# Fitting a minibinder to the W2 domain of eIF5

This site on the W2 domain of rat eukaryotic translation initiation factor 5 (eIF5) mixes oily and charged chemistry. Its helices present nonpolar side chains interspersed with acidic ones, and a neighboring loop carries lysines beside a tyrosine. A binder has to cover the nonpolar surface while leaving those charges either paired or in water.

The target sequence: ERTVEERVNILFDFVKKKKEEGIIDSSDKDIVAEAERLDVKAMGPLVLTEVLFDEKIREQIKKYRRHFLRFCHNNKKAQRYLLHGLECVVAMHQAQLISKIPHILKEMYDADLLEEEVIISWSEKASKKYVSKELAKEIRVKAEPFIKWLKEAEEESSGG

The starting design, a 67-residue minibinder: GDEEIADELKDEAFKMLPMKNPTPEEKEKIFSMLYRMLEILKDDKSEEDVLLKIITIFKIRRVLAEQ

Modelled complex:
């Protein structure tokens, strides 16, 4: 019987192979189907961020919107894994990305990849398990302008 | 305890991971820390520890792909 981490690693290999073969753009349906077969669909965004995102994340969110949306649409657990993946990407590219966190979060929100409730909940708890405690806190500090904007927009409008 | 050791290893290893063009010795040190983390976490059942195990595996794969 395969463990969760073994099944996630199989999905990682599947996505990486699609990227290496140059067919990632047309593989969105195949990728979600593989995650479903492996019973790890909620963790799809974590795999996608690791394989697809680097310091060019703002344009990569646009490029791979459909890939992420197949996991994140109406799926708060998948959205939480997307945020865990974001933290890991920031940790690997801190010099380039730490100041851009509000812009990155807004890009994901505008792409319908993250619901307000998920973002706010994430901002209220810093976990030291996925990045250092200090970086987790700094990420939330840098996110504050976006969190404030998000809360004010919701109070002012039903359309957000 | 073991959790404390894993957290210290995580912080040290993850500090070294963004390094560009690590020497073979630096790569070996990174691998040693990451594999030790997996050993400490092998019996973990919490969602956070499973997630850390997954992230650690991803970082091992990243270092292996670096050529």
């Amino acid at each position: 019987e395969r463990t969760v981490e073994e099944r996630v690693n199989i999905l990682f290999d599947f996505v990486k192979k699609k990227k290496e073969e140059g067919i990632i753009d047309s593989s969105d349906k195949d990728i979600v189907a593989e995650a479903e077969r492996l019973d790890v669909k909620a963790m799809g965004p974590l795999v996608l961020t690791e394989v697809l995102f680097d310091e060019k994340i703002r344009e990569q969110i646009k490029k791979y919107r459909r890939h992420f949306l197949r996991f994140c649409h109406n799926n708060k657990k998948a959205q939480r894994y997307l945020l865990h993946g974001l933290e890991c990407v920031v940790a690997m590219h801190q010099a380039q990305l730490i100041s851009k966190i509000p812009h990155i979060l807004k890009e994901m929100y505008d792409a319908d990849l993250l619901e307000e409730e998920v973002i706010i909940s994430w901002s209220e708890k810093a976990s030291k398990k996925y990045v250092s405690k200090e970086l987790a806190k700094e990420i939330r500090v840098k996110a504050e302008p976006f969190i404030k904007w998000l809360k004010e927009a919701e109070e002012e409008s039903s359309g957000g | 305890g073991d959790e404390e050791i894993a957290d210290e290893l995580k912080d040290e290893a993850f500090k070294m991971l963004p390094m560009k063009n690590p020497t073979p010795e630096e790569k070996e040190k990174i691998f040693s820390m990451l594999y030790r983390m997996l050993e400490i976490l092998k019996d973990d059942k919490s969602e956070e520890d499973v997630l850390l195990k997954i992230i650690t595996i991803f970082k091992i794969r990243r270092v292996l792909a670096e050529q």

All structures and binding effects described here are computed, not measured. The binder's third helix lies against the target's helices, while its first helix reaches the lysine-rich loop. Each trial makes substitutions in the running best, initially the starting design, and is compared with it.

## The borders of the nonpolar patch

Trial 1, K10G+R61A, leaves predicted affinity about the same. In the binder's first helix, K10 hydrogen-bonds to the backbone of target K128 and V131, whereas glycine makes no lasting contact. In the third helix, alanine keeps R61's contact with target F12 but loses its salt bridge to D13. These polar links may contribute little overall, perhaps because water competes for them. The starting design stays.

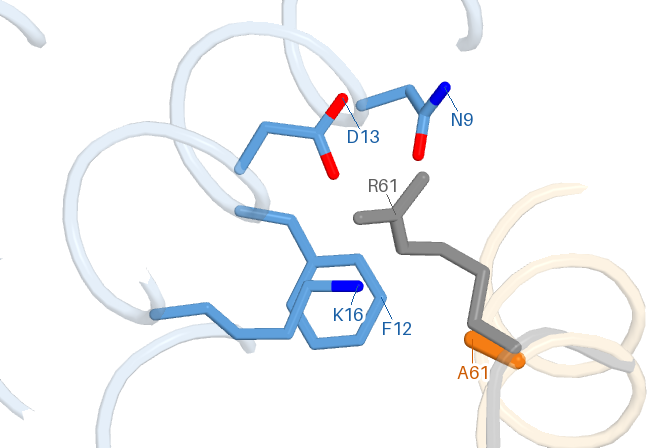
R61A beside target N9, F12, D13 and K16, with the old side chain gray, the new one orange and target residues blue. Throughout, dashed lines are the polar contacts of just the one model drawn; some don't hold up in repeat predictions, and the text doesn't count them.

With E48V+R61Y in trial 2, predicted binding is much weaker. The substitutions remove a third-helix glutamate lying against target K129 and the arginine paired with target D13. The variant cannot be placed reliably on the target, so its contacts offer no explanation, and it is dropped.

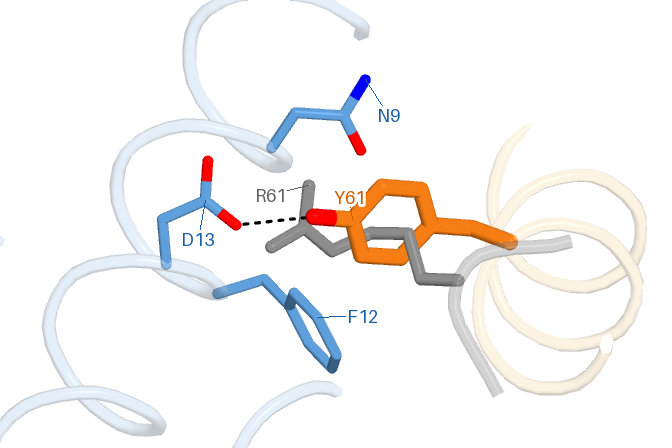
R61Y with target N9, F12 and D13.

Trial 3 makes L17V alone, which is expected to enhance affinity. This first-helix position rests against target M92 before and after, so the shorter, branched valine may let the surfaces settle differently. Elsewhere, binder D11 gains a hydrogen bond to the backbone of target K133, and binder R61 gains one to target N9. Although binder L51 loses target L46 and binder K59 loses its salt bridge to target E50, L17V is carried forward.

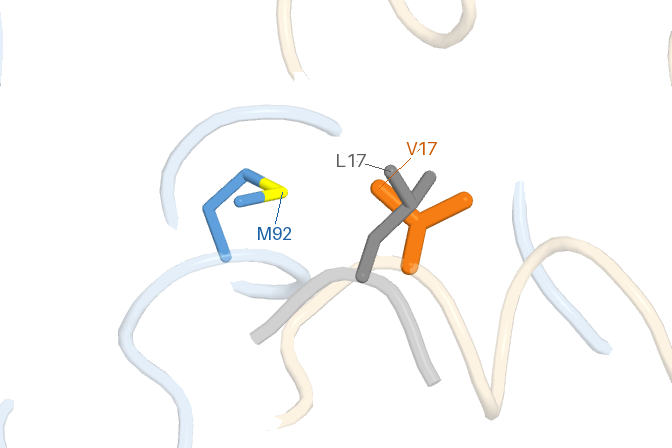
L17V next to target M92.

## Around target K129 and along the third helix

Predicted affinity increases in trial 4, with E3Q+D49N. Binder position 3 goes from no steady contact to grazing target K129, while position 49 trades a salt bridge with that lysine for a hydrogen bond. A neutral amide generally costs less to remove from water than a carboxylate, which could explain the gain, but this trial does not separate the substitutions. Both join the running best.

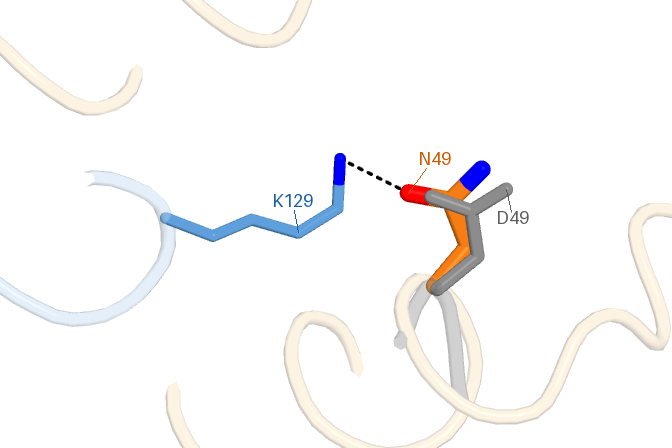
D49N beside target K129.

Trial 5, N49D+V50I, is computed to be strongly unfavorable. Aspartate restores the salt bridge to target K129, and isoleucine sits against target V4 as valine did. The returning charge or the added bulk could be responsible, though the contacts show no clear cause. Neither is kept.

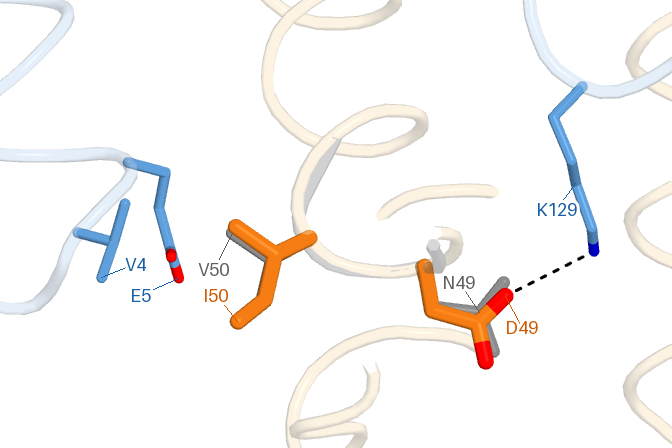
N49D+V50I with target V4, E5 and K129.

For E48M+F58N, trial 6, predicted affinity is far lower. Methionine keeps the contact with target K129 and adds packing and a backbone hydrogen bond with Y130. Binder F58, however, had nestled among target V8, F12, L46, V47 and E50, and asparagine only touches F12 and hydrogen-bonds to E50. Losing the ring's nonpolar coverage plausibly outweighs any gain at the loop. The running best is unchanged.

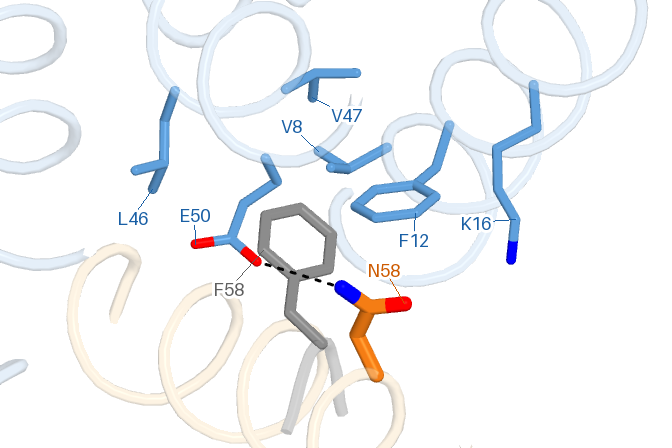
F58N among target V8, F12, K16, L46, V47 and E50.

Trial 7 combines N49D+L52K, and predicted affinity decreases sharply. This time the aspartate finds no steady partner, so the hydrogen bond to target K129 goes unreplaced. Binder L52 had lain against that same lysine, which the new K52 scarcely reaches, possibly because like charges repel. Either substitution could contribute, and the pair is set aside.

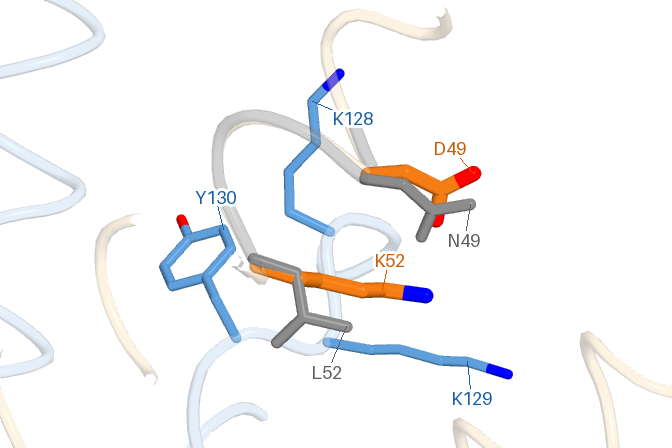
N49D+L52K near target K128, K129 and Y130.

## The polar rim and the nonpolar center

D11T+E47A, in trial 8, is expected to reduce affinity greatly. Binder D11 had contacted target S132 and hydrogen-bonded to the K133 backbone, while binder E47 formed a salt bridge with target K77 and a hydrogen bond with Y81. No dependable bound arrangement emerges for the variant. One or both acids may help position the binder, and both stay.

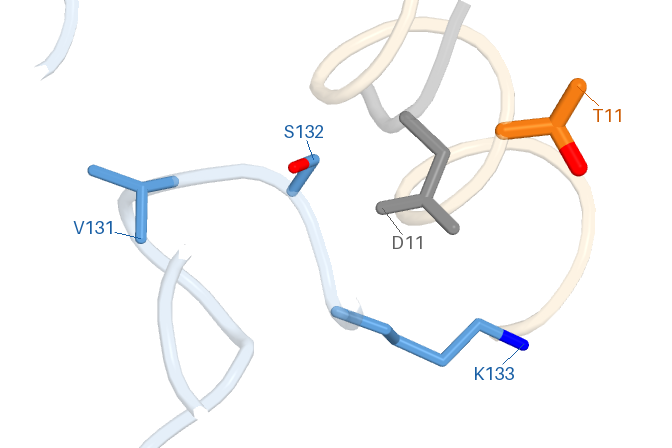
D11T laid onto the earlier design's pose, beside target V131, S132 and K133.

In trial 9, F58V+K59A makes predicted binding much weaker. Valine still reaches target F12 and E50 but no longer V8, L46 or V47. Alanine removes only the lysine's glancing contacts with target C88 and M92, so the missing ring seems the likelier cause. Neither substitution is retained.

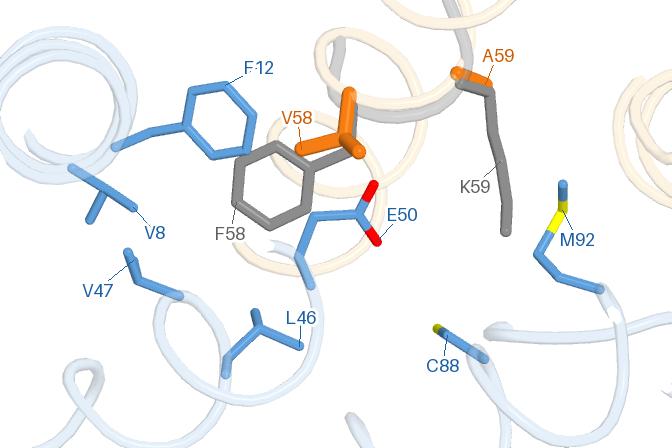
F58V+K59A with target V8, F12, L46, V47, E50, C88 and M92.

Trial 10, F14L+K59W, is computed to be roughly neutral. Binder position 14 shifts its packing from target Y130 to V131 and S132, and the tryptophan, for all its size, only skims target M92 and Y130. Binder D11 and K15 also lose polar links to the target. Positions 14 and 59 appear to tolerate this pair, but the running best stands.

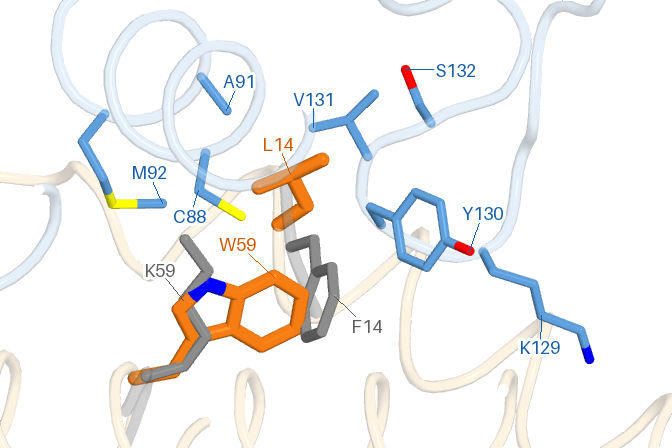
F14L+K59W near target C88, A91, M92 and the loop from K129 to S132.

With E47S+E48I, trial 11 gives a far lower predicted affinity. These neighboring glutamates had engaged target K77, Y81 and K129, and neither replacement can complement a lysine's charge. That may matter, but the variant's placement is too uncertain to show new contacts. Both glutamates remain.

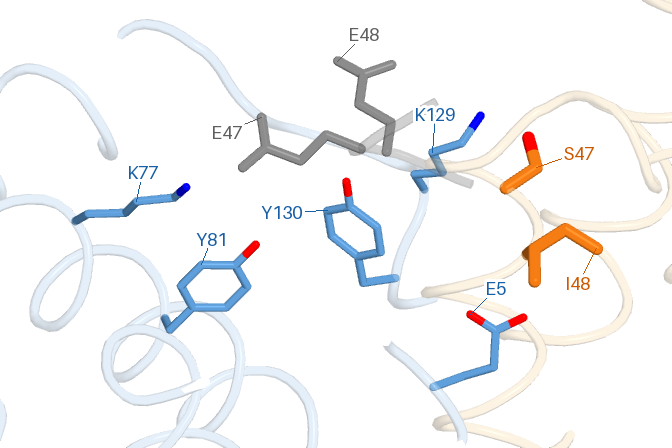
E47S+E48I laid onto the earlier design's pose, with target E5, K77, Y81, K129 and Y130.

Trial 12 introduces K27V+I54V, and predicted binding is stronger. Position 27, in the binder's second helix, has no steady target contact with either side chain. V54 meets target E5, V8 and M43 just as isoleucine did, while binder L51 and K53 gain packing against target L46 and E5, respectively. The smaller side chain may let the third helix seat more snugly, though an indirect effect of K27V is also possible. Both are carried forward.

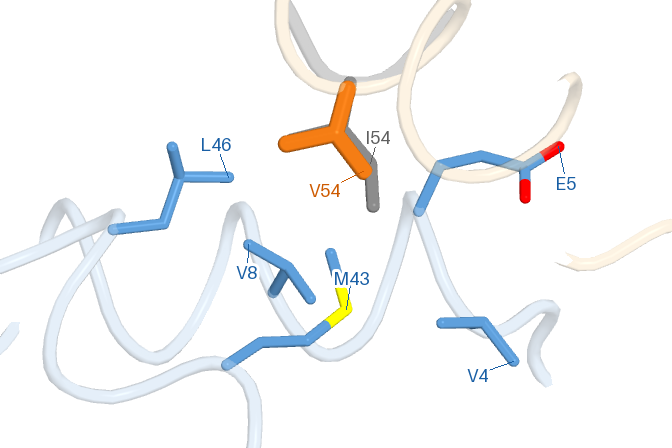
I54V among target V4, E5, V8, M43 and L46.

## The lysine-rich loop and the helical face

Predicted affinity is essentially unchanged by Q3E in trial 13. Glutamate turns a faint contact with target K129 into a salt bridge, while binder D7 switches its own bridge from target K129 to K133. Since undoing E3Q matters so little here, D49N probably supplied the gain in trial 4. The running best keeps Q3.

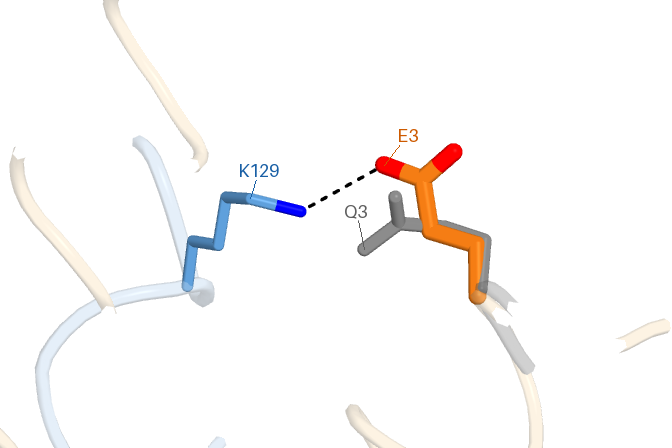
Q3E beside target K129.

Trial 14, F58V alone, is computed to be highly unfavorable. As in trial 9, contacts with target V8, L46 and V47 disappear, and this time binder E47 and E48 also lose hydrogen bonds to target Y81 and Y130. With binder K59 untouched, replacing the ring is enough to cause a large predicted loss, presumably because valine cannot span the patch. F58 stays.

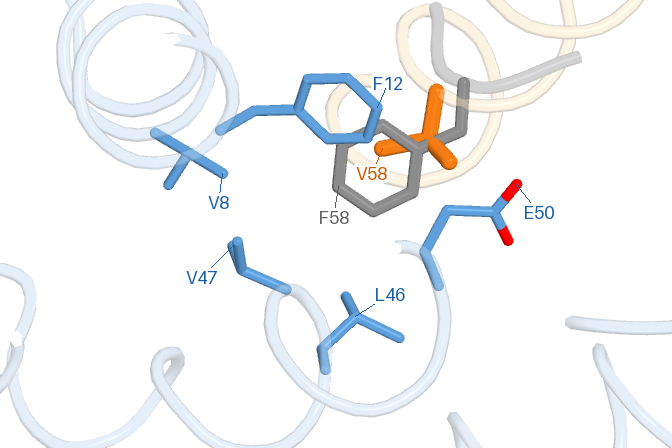
F58V with target V8, F12, L46, V47 and E50.

For K15H+E48F in trial 15, predicted affinity is lower. Histidine gives up the lysine's contact with target S132, and phenylalanine stays against target K129 but lacks the backbone hydrogen bond to Y130. Binder D11 and N49 also lose contacts along this stretch, suggesting a looser hold on the loop that cannot be assigned to either substitution alone. The pair is dropped.

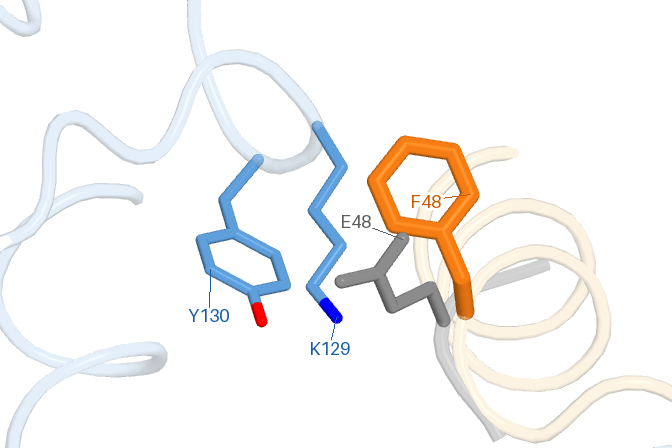
E48F next to target K129 and Y130.

Trial 16, D7E+E8A, has little effect on predicted binding. The longer acid at binder position 7 only brushes target K128 and K129, where aspartate formed a salt bridge with K129. Position 8 has no lasting target contact either way. That bridge appears dispensable in this combination, and the running best is retained.

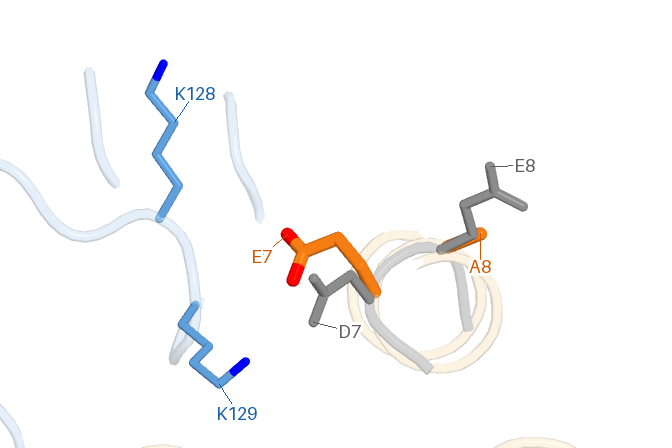
D7E+E8A near target K128 and K129.

## The whole interface

The best design overall comes from trial 12. It carries E3Q+L17V+K27V+D49N+I54V, its interface is modelled with confidence, and its predicted affinity is far higher than the starting design's.

Its sequence: GDQEIADELKDEAFKMVPMKNPTPEEVEKIFSMLYRMLEILKDDKSEENVLLKVITIFKIRRVLAEQ

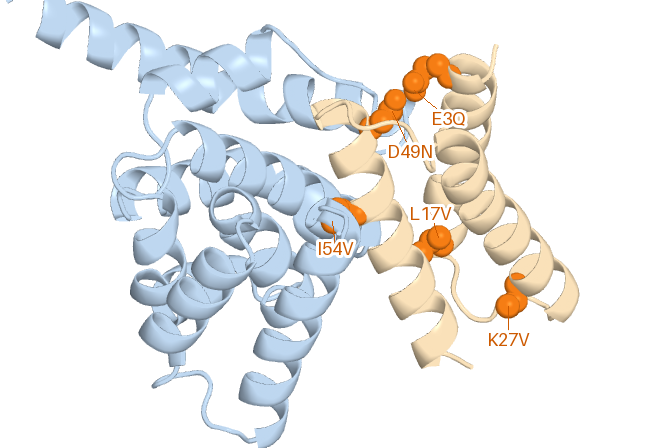
The final complex, with the target pale blue, the binder pale orange and side chains that differ from the start as orange spheres.

The predictions favor a nonpolar face on the binder's third helix, with F58 spanning target V8, F12, L46 and V47, supported by binder L51, V54 and I55. Compact valine is favored over leucine at position 17, against target M92. It also suits position 54, though it was tested there only alongside K27V.

At the rim, the predictions favor a neutral amide at binder position 49, facing target K129. They also support keeping the binder's acidic D11, E47 and E48 and its nonpolar V50 and L52, although that evidence comes from paired substitutions. The clearest thing to avoid is a small or polar replacement for F58. Salt bridges alone are a poor guide, since variants that gain or lose them at binder positions 3, 7 and 61 show about the same predicted affinity.